Interviewer: The target is the delta subunit of Streptococcus ATP synthase, or possibly one domain of it: MNKKTQALIEQYSKSLVEVAIEHKIVEKIQQEVAALIDIFETSELEGVLSSLAVSHDEKQHFVKTLQTSCSTYLVNFLEVIVQNEREALLYPILKSVDQELIKVNGQYPIQITTAVALSPEQKERLFDIAKTKLALPNGQLVEHIDPSIVGGFVVNANNKVIDASVRNQLHQFKMKLK

The starting design is a 76-residue minibinder: MDRRRRRRRRRRRRRRVRQRIRNLEVREEVLEILLELLERLARRSTDRQDREAFRVMRERVSANLKQIKKLLKAIR

Predicted complex (target, then binder):
Amino acid sequence: MNKKTQALIEQYSKSLVEVAIEHKIVEKIQQEVAALIDIFETSELEGVLSSLAVSHDEKQHFVKTLQTSCSTYLVNFLEVIVQNEREALLYPILKSVDQELIKVNGQYPIQITTAVALSPEQKERLFDIAKTKLALPNGQLVEHIDPSIVGGFVVNANNKVIDASVRNQLHQFKMKLK
Amino acid sequence: MDRRRRRRRRRRRRRRVRQRIRNLEVREEVLEILLELLERLARRSTDRQDREAFRVMRERVSANLKQIKKLLKAIR
Repeated sequence: MNKKTQALIEQYSKSLVEVAIEHKIVEKIQQEVAALIDIFETSELEGVLSSLAVSHDEKQHFVKTLQTSCSTYLVNFLEVIVQNEREALLYPILKSVDQELIKVNGQYPIQITTAVALSPEQKERLFDIAKTKLALPNGQLVEHIDPSIVGGFVVNANNKVIDASVRNQLHQFKMKLK
Repeated sequence: MDRRRRRRRRRRRRRRVRQRIRNLEVREEVLEILLELLERLARRSTDRQDREAFRVMRERVSANLKQIKKLLKAIR
């Protein structure tokens, strides 16, 4: 992706983020943007919107369909994208908006890895501890199961790692032996 | 005291469920339109690589559409 295209993506994404903050609808826009991202990631829509074999009218039809579950603010934003014929950039623009809104809300993903599935109560307790230790009170739980850690847990969020796994403890113990 | 909090939680949950259904219905519609478009693109393309790419994309979209239809059937 070239620098001019990246600058356009940032320009569009900042515009929607500013509207969301100004009108105090950050959570609503974030939910709507996340739903659109999910449609892109579970379909071939990005490839279609980027293809020269697809007419602008055909691309516009898809963007109009996406609007049916969007608030007026997001509809207006999507109409600007269509008017400027920037449908090929729509997915990267939405990804950029999501990342910026995460920062505004502090809703960083908190990735918790365990060797086996946790009970709902264990999960909630560990998640609460992770939110406190990482200072991410609005963080969002993402669970992973990886038997190779043997036991314990690993928490990864916002470039911070807490590795309290049995694997790590065994490794540290081995480092102490001659 | 706890009754008010429980009523608000139930209303929020129902709203979230209805929104998830609407989002899945939009996804279903997008996938249906995309299937028709990919078939048309495959027919009108003269490039063999493009025809193959559109056919592969159509197969992926069809599989995703089947999954969405199953999920909507289970929720409704």

How does it sit?

Designer: Every structure and effect here is computed, by comparing predicted complexes, and none is measured. The binder's first helix lays V30, I33, L34 and L37 across a hydrophobic patch that includes target I39, V48, V54 and F62. Around it, binder R27 forms a salt bridge with target D38, while binder R40 and R44 pair with target E58. From the second helix, R60 pairs with target E44, and N64 hydrogen-bonds to the backbone of target T42.

Interviewer: The first step mutates the binder with N23L, R27F, L34K and N64D. What happens?

Designer: It ranks far lower, with no reliable placement on the target. Losing the salt bridge to target D38 and putting a charge beside target V48 and F62 are both plausible costs, but they cannot be separated.

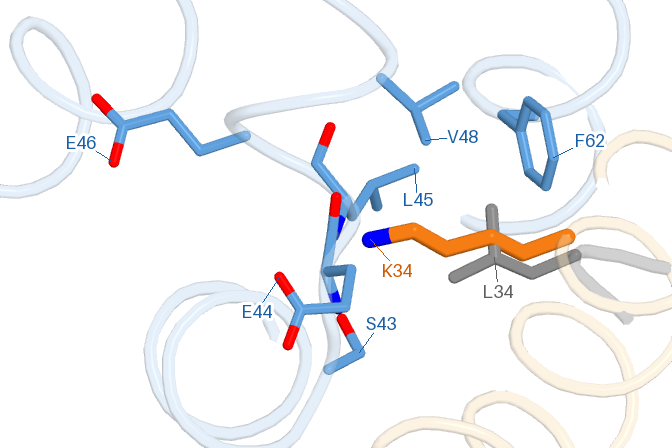
L34K is overlaid on the earlier pose near target E44, V48 and F62, with the old side chain gray, the new one orange and target residues blue. Throughout, dashed lines are the polar contacts of just the one model drawn; a bond that most other predictions lack is treated as absent in the text.

Interviewer: What about R27Q with L37S?

Designer: The pair is predicted to bind worse. Q27 hydrogen-bonds to target D38 and T42 but cannot form a salt bridge. Leucine 37 rests against target V54, E58 and F62, whereas the small, polar serine only grazes F62.

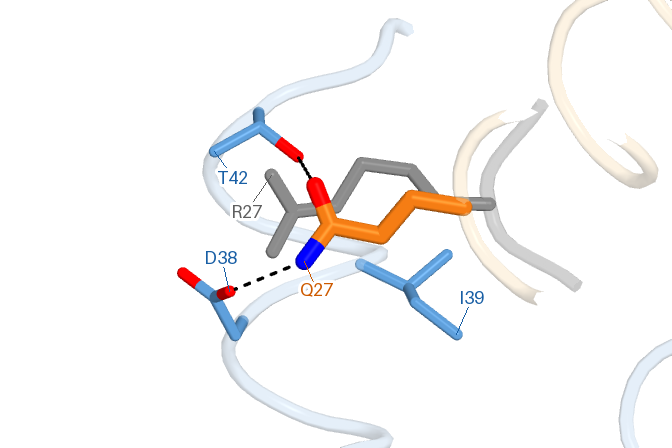
R27Q is shown with target D38, I39 and T42.

Interviewer: And Q19I, R27Q, E29Y and M57V?

Designer: The calculation disfavors them, and the pose is uncertain. The charge facing target D38 goes again, and the side chains touching target T65 and E44 also change, so no single mutation takes the blame.

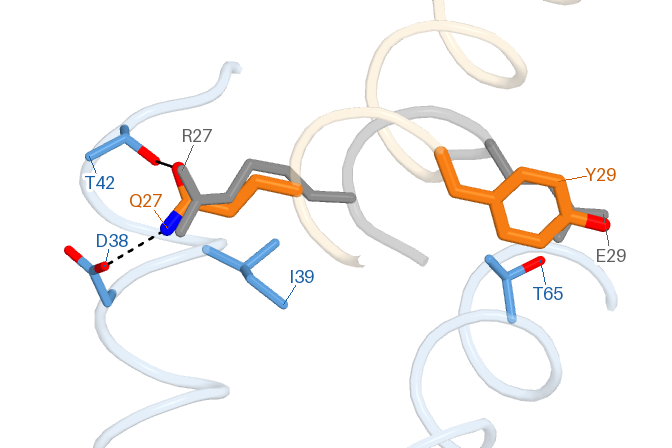
R27Q and E29Y are shown with target D38, I39, T42 and T65.

Interviewer: How do L34Y and R60E fare?

Designer: They are predicted to destabilize the complex greatly, and no dependable pose emerges. Tyrosine may be too bulky for leucine's place against target V48 and F62, and glutamate at 60 could repel target E44.

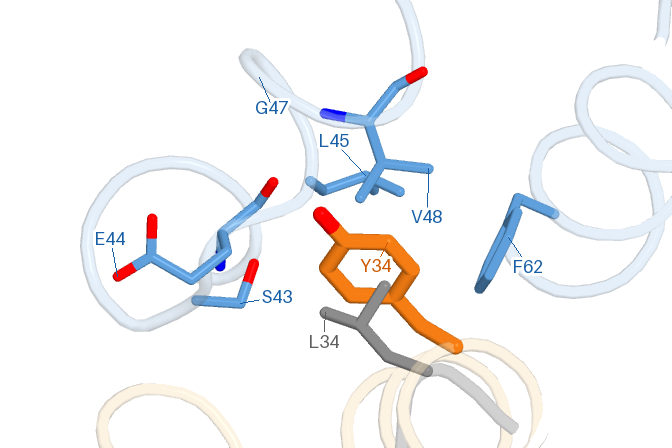
L34Y is overlaid on the earlier pose near target E44, V48 and F62.

Interviewer: What does L34V do alone?

Designer: It ranks lower, again without a trustworthy pose. Valine is hydrophobic but shorter and branched near the backbone, so it probably cannot reach target V48 and F62 as leucine does.

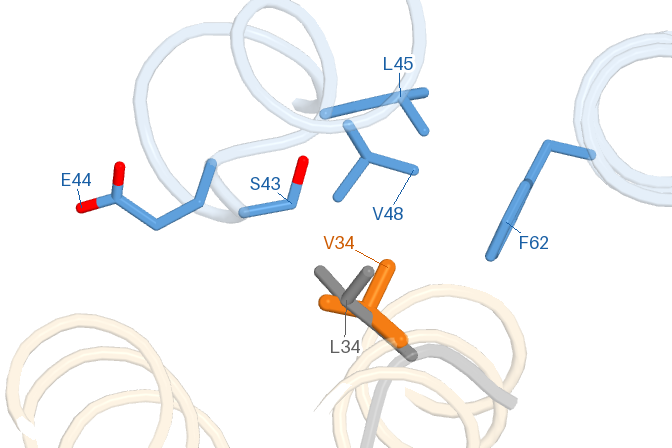
L34V is shown with target E44, V48 and F62.

Interviewer: Next come E29S, L31V, R44H and R60V.

Designer: Predicted binding is much worse, and the placement is unclear. The arginines that pair with target E58 and E44 both disappear, which may matter, though the side chains against target T65 and S43 shrink too.

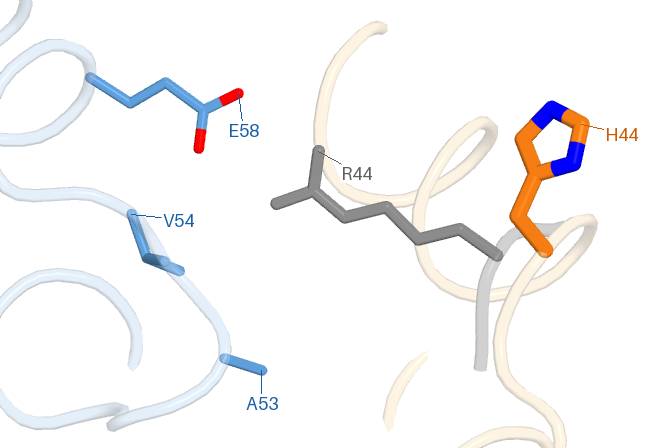
R44H is shown with target A53, V54 and E58.

Interviewer: And L34M?

Designer: It is predicted to bind better and becomes the incumbent. Methionine keeps leucine's contacts with target E44, V48 and F62 and adds L45, presumably through its longer, flexible chain. Binder V26 also settles against target L66, and V30 against F62.

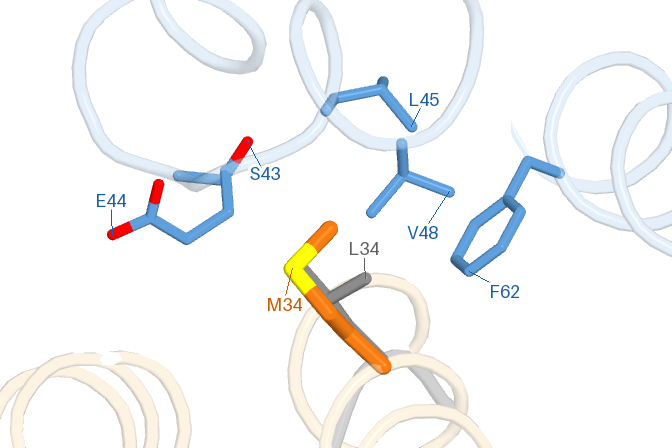
L34M is shown with target E44, L45, V48 and F62.

Interviewer: What follows from E29T, R44K, M57S and R60K?

Designer: This set ranks below the incumbent. T29 still touches target T65, but K44 loses arginine's links to target E58 and the A53 backbone, while S57 and K60 hardly reach target E44. Keeping the positive charges does not preserve the salt bridges.

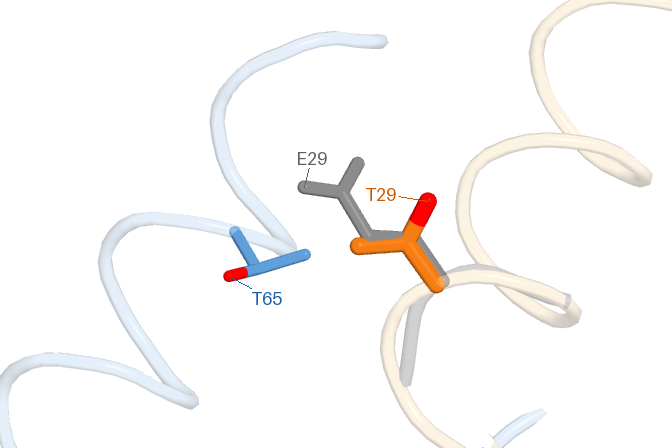
E29T is shown with target T65.

Interviewer: How about N23T with I33L?

Designer: They are disfavored. L33 meets target H61, F62 and T65 just as isoleucine does, and position 23 only brushes the target either way, so the contacts offer little explanation.

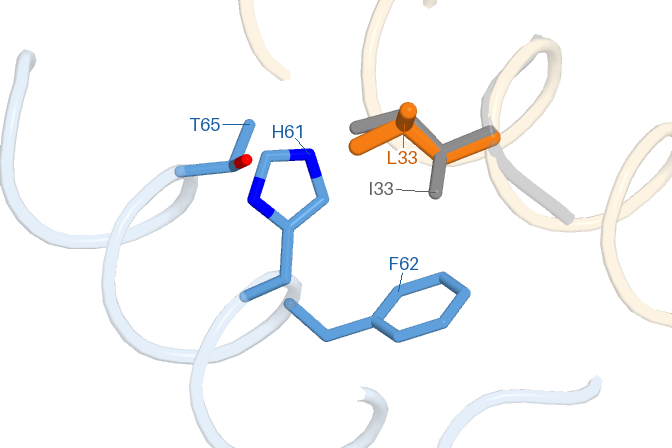
I33L is shown with target H61, F62 and T65.

Interviewer: And Q19P with V26A?

Designer: That variant ranks far lower. Alanine gives up valine's packing on target I39 and L66, and binder R27 loses its hydrogen bond to target T42. Proline may also disrupt the first helix.

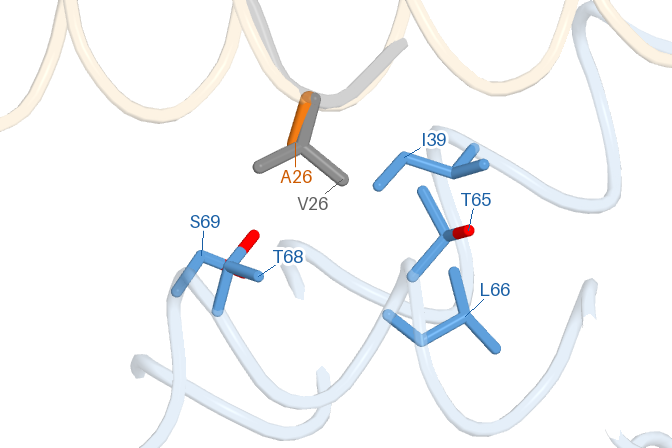
V26A is shown with target I39, L66 and S69.

Interviewer: What do R27K and I33M do?

Designer: Together they are predicted to stabilize the complex, and both carry forward. Lysine keeps the salt bridge to target D38, the packing on I39 and the hydrogen bond to T42, and now also lies against T42. M33 keeps target H61, F62 and T65 as partners. Either could supply the gain.

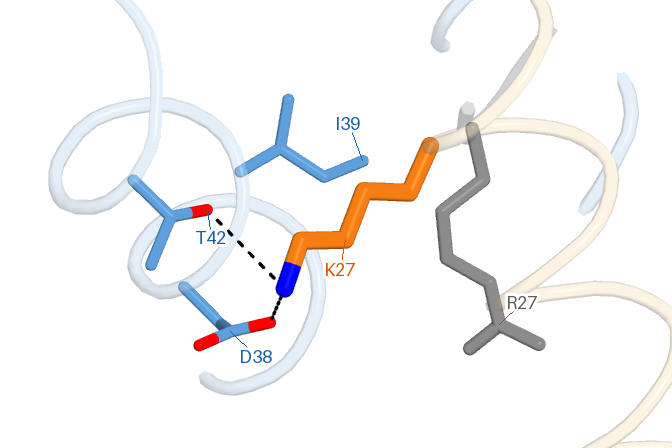
R27K is shown with target D38, I39 and T42.

Interviewer: Then M34L with N64H?

Designer: The calculation disfavors this pair. Leucine retains target L45, V48 and F62 but loses E44. Histidine leans on target T42 without asparagine's hydrogen bond to its backbone.

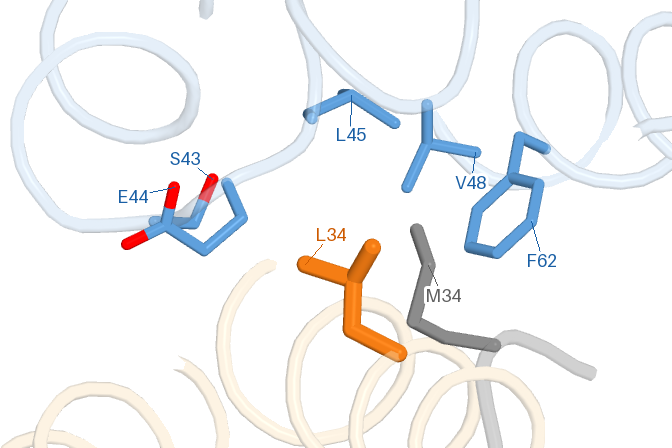
M34L is shown with target E44, L45, V48 and F62.

Interviewer: What about E29P and L31F?

Designer: They are predicted to bind much worse. The new residues still touch target T65 and S43, respectively, but binder V30 comes away from target I39, and K27 stops packing on T42. A proline distorting this helix is a plausible cause.

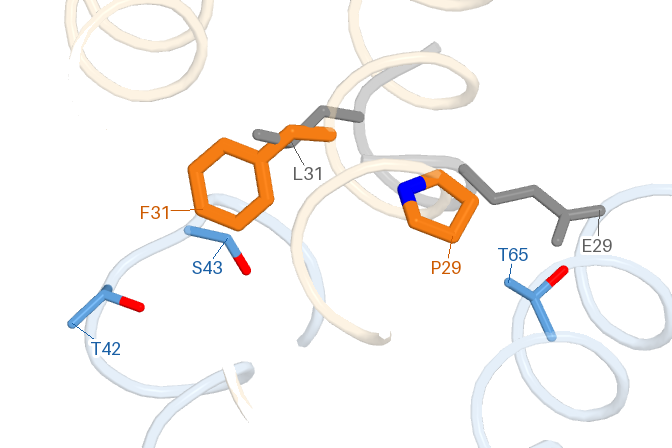
L31F and E29P are shown with target T42, S43 and T65.

Interviewer: And L38F by itself?

Designer: It ranks about level, so the incumbent stays. The ring rests on target E44 and V48, where leucine only skims E44. However, binder K27, L31 and M57 lose packing on target T42, S43 and E44, perhaps cancelling the benefit.

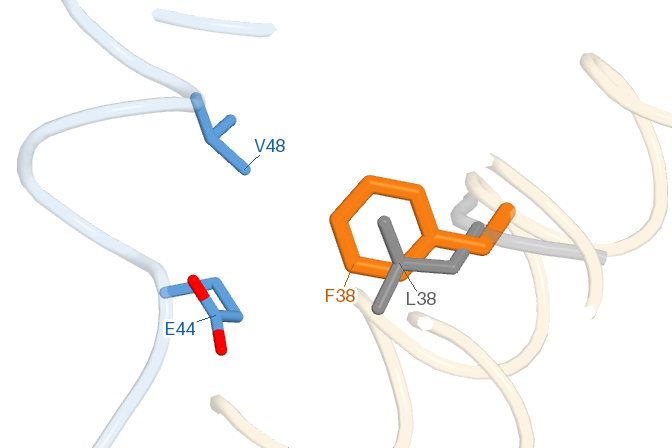
L38F is shown with target E44 and V48.

Interviewer: The next step combines L31N, M34L, V61S and N64H.

Designer: It ranks higher and becomes the incumbent. H64 now hydrogen-bonds to the target T42 backbone and packs on T42 and S43, while L34 reaches target E44, L45, V48 and F62. N31 and S61 make only faint contact. Since M34L and N64H are disfavored as a pair, L31N, V61S or both evidently make the difference, perhaps by leaving room for histidine.

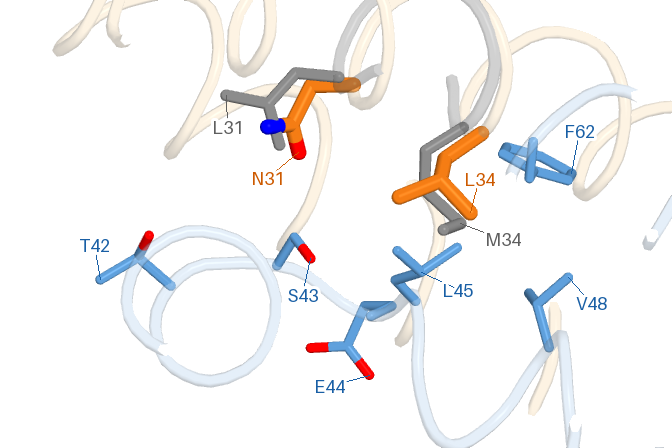
M34L and L31N are shown with target T42, S43, L45, V48 and F62.

Interviewer: How do R44Y and M57I compare?

Designer: They rank far lower. Binder position 44 has no lasting contact with either side chain in this pose. I57 keeps target E44 but loses methionine's reach to G47, and binder L41 leaves target A53. These modest changes do not fully explain the drop.

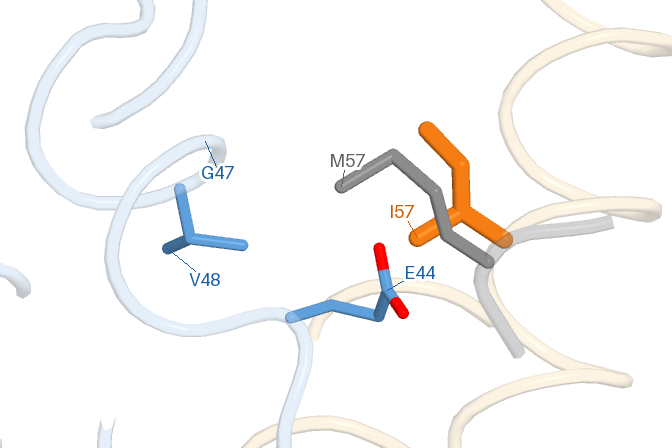
M57I is shown with target E44, G47 and V48.

Interviewer: And Q19R with E52R?

Designer: Predicted binding is essentially unchanged, and neither is kept. R19 just brushes target Q31, and binder position 52 stays out of steady contact, so both seem peripheral.

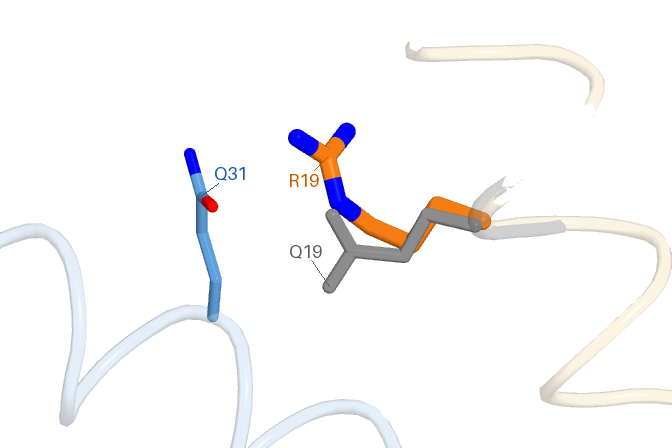
Q19R is shown with target Q31.

Interviewer: What about L34K with R60Y?

Designer: They are predicted to destabilize the complex strongly. K34 hydrogen-bonds to the target S43 backbone and still touches V48 and F62, but loses E44 and L45. Y60 gives up arginine's contact with target E44. A charge in the hydrophobic patch is probably costly, though this step does not isolate it.

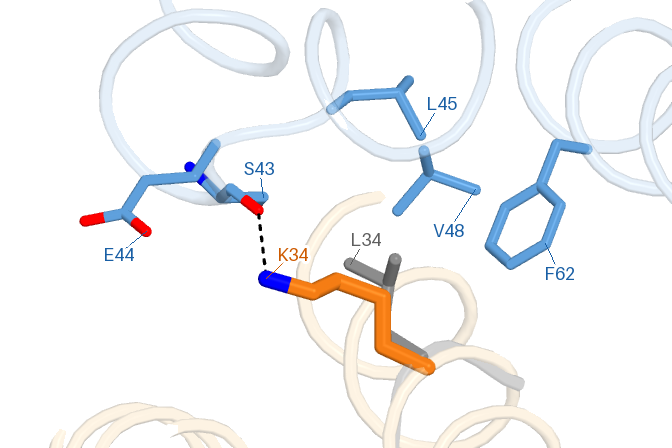
L34K is shown with target S43, L45, V48 and F62.

Interviewer: Which design comes out best overall?

Designer: The one carrying R27K, L31N, I33M, V61S and N64H, with leucine restored at 34. It ranks far above the start, with a confidently predicted interface: MDRRRRRRRRRRRRRRVRQRIRNLEVKEEVNEMLLELLERLARRSTDRQDREAFRVMRERSSAHLKQIKKLLKAIR

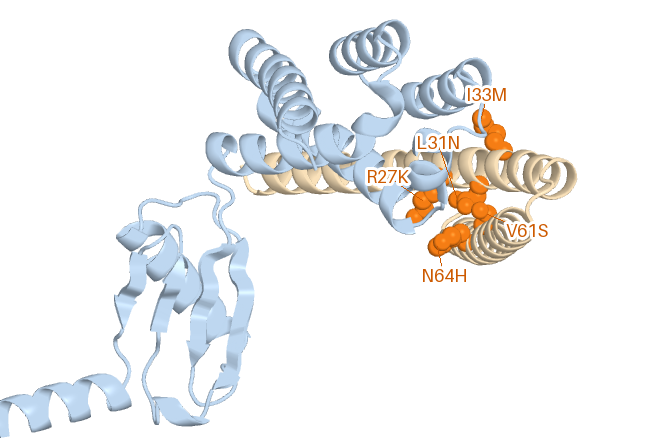
The final complex has the target in pale blue, the binder in pale orange and side chains that differ from the start as orange spheres.

Interviewer: So what does this target want from a binder?

Designer: The predictions favor a helix with a hydrophobic face: valines at 26 and 30 against target I39, methionine at 33 against H61, F62 and T65, leucine or methionine at 34 against L45, V48 and F62, and leucine at 37 against V54 and F62. Around that face, they favor positive side chains, with K27 facing target D38, R40 facing E58 and R60 beside E44. The second helix also offers M57 to target E44 and G47, and H64 to T42 and S43, though histidine is favored only in the design with N31 and S61.

The clearest thing to avoid is valine at 34. With less certainty, because the mutations come in groups, the predictions also disfavor lysine or tyrosine there, small residues at 26 or 37, proline in the first helix, and losing the positive charge at 27 or 60.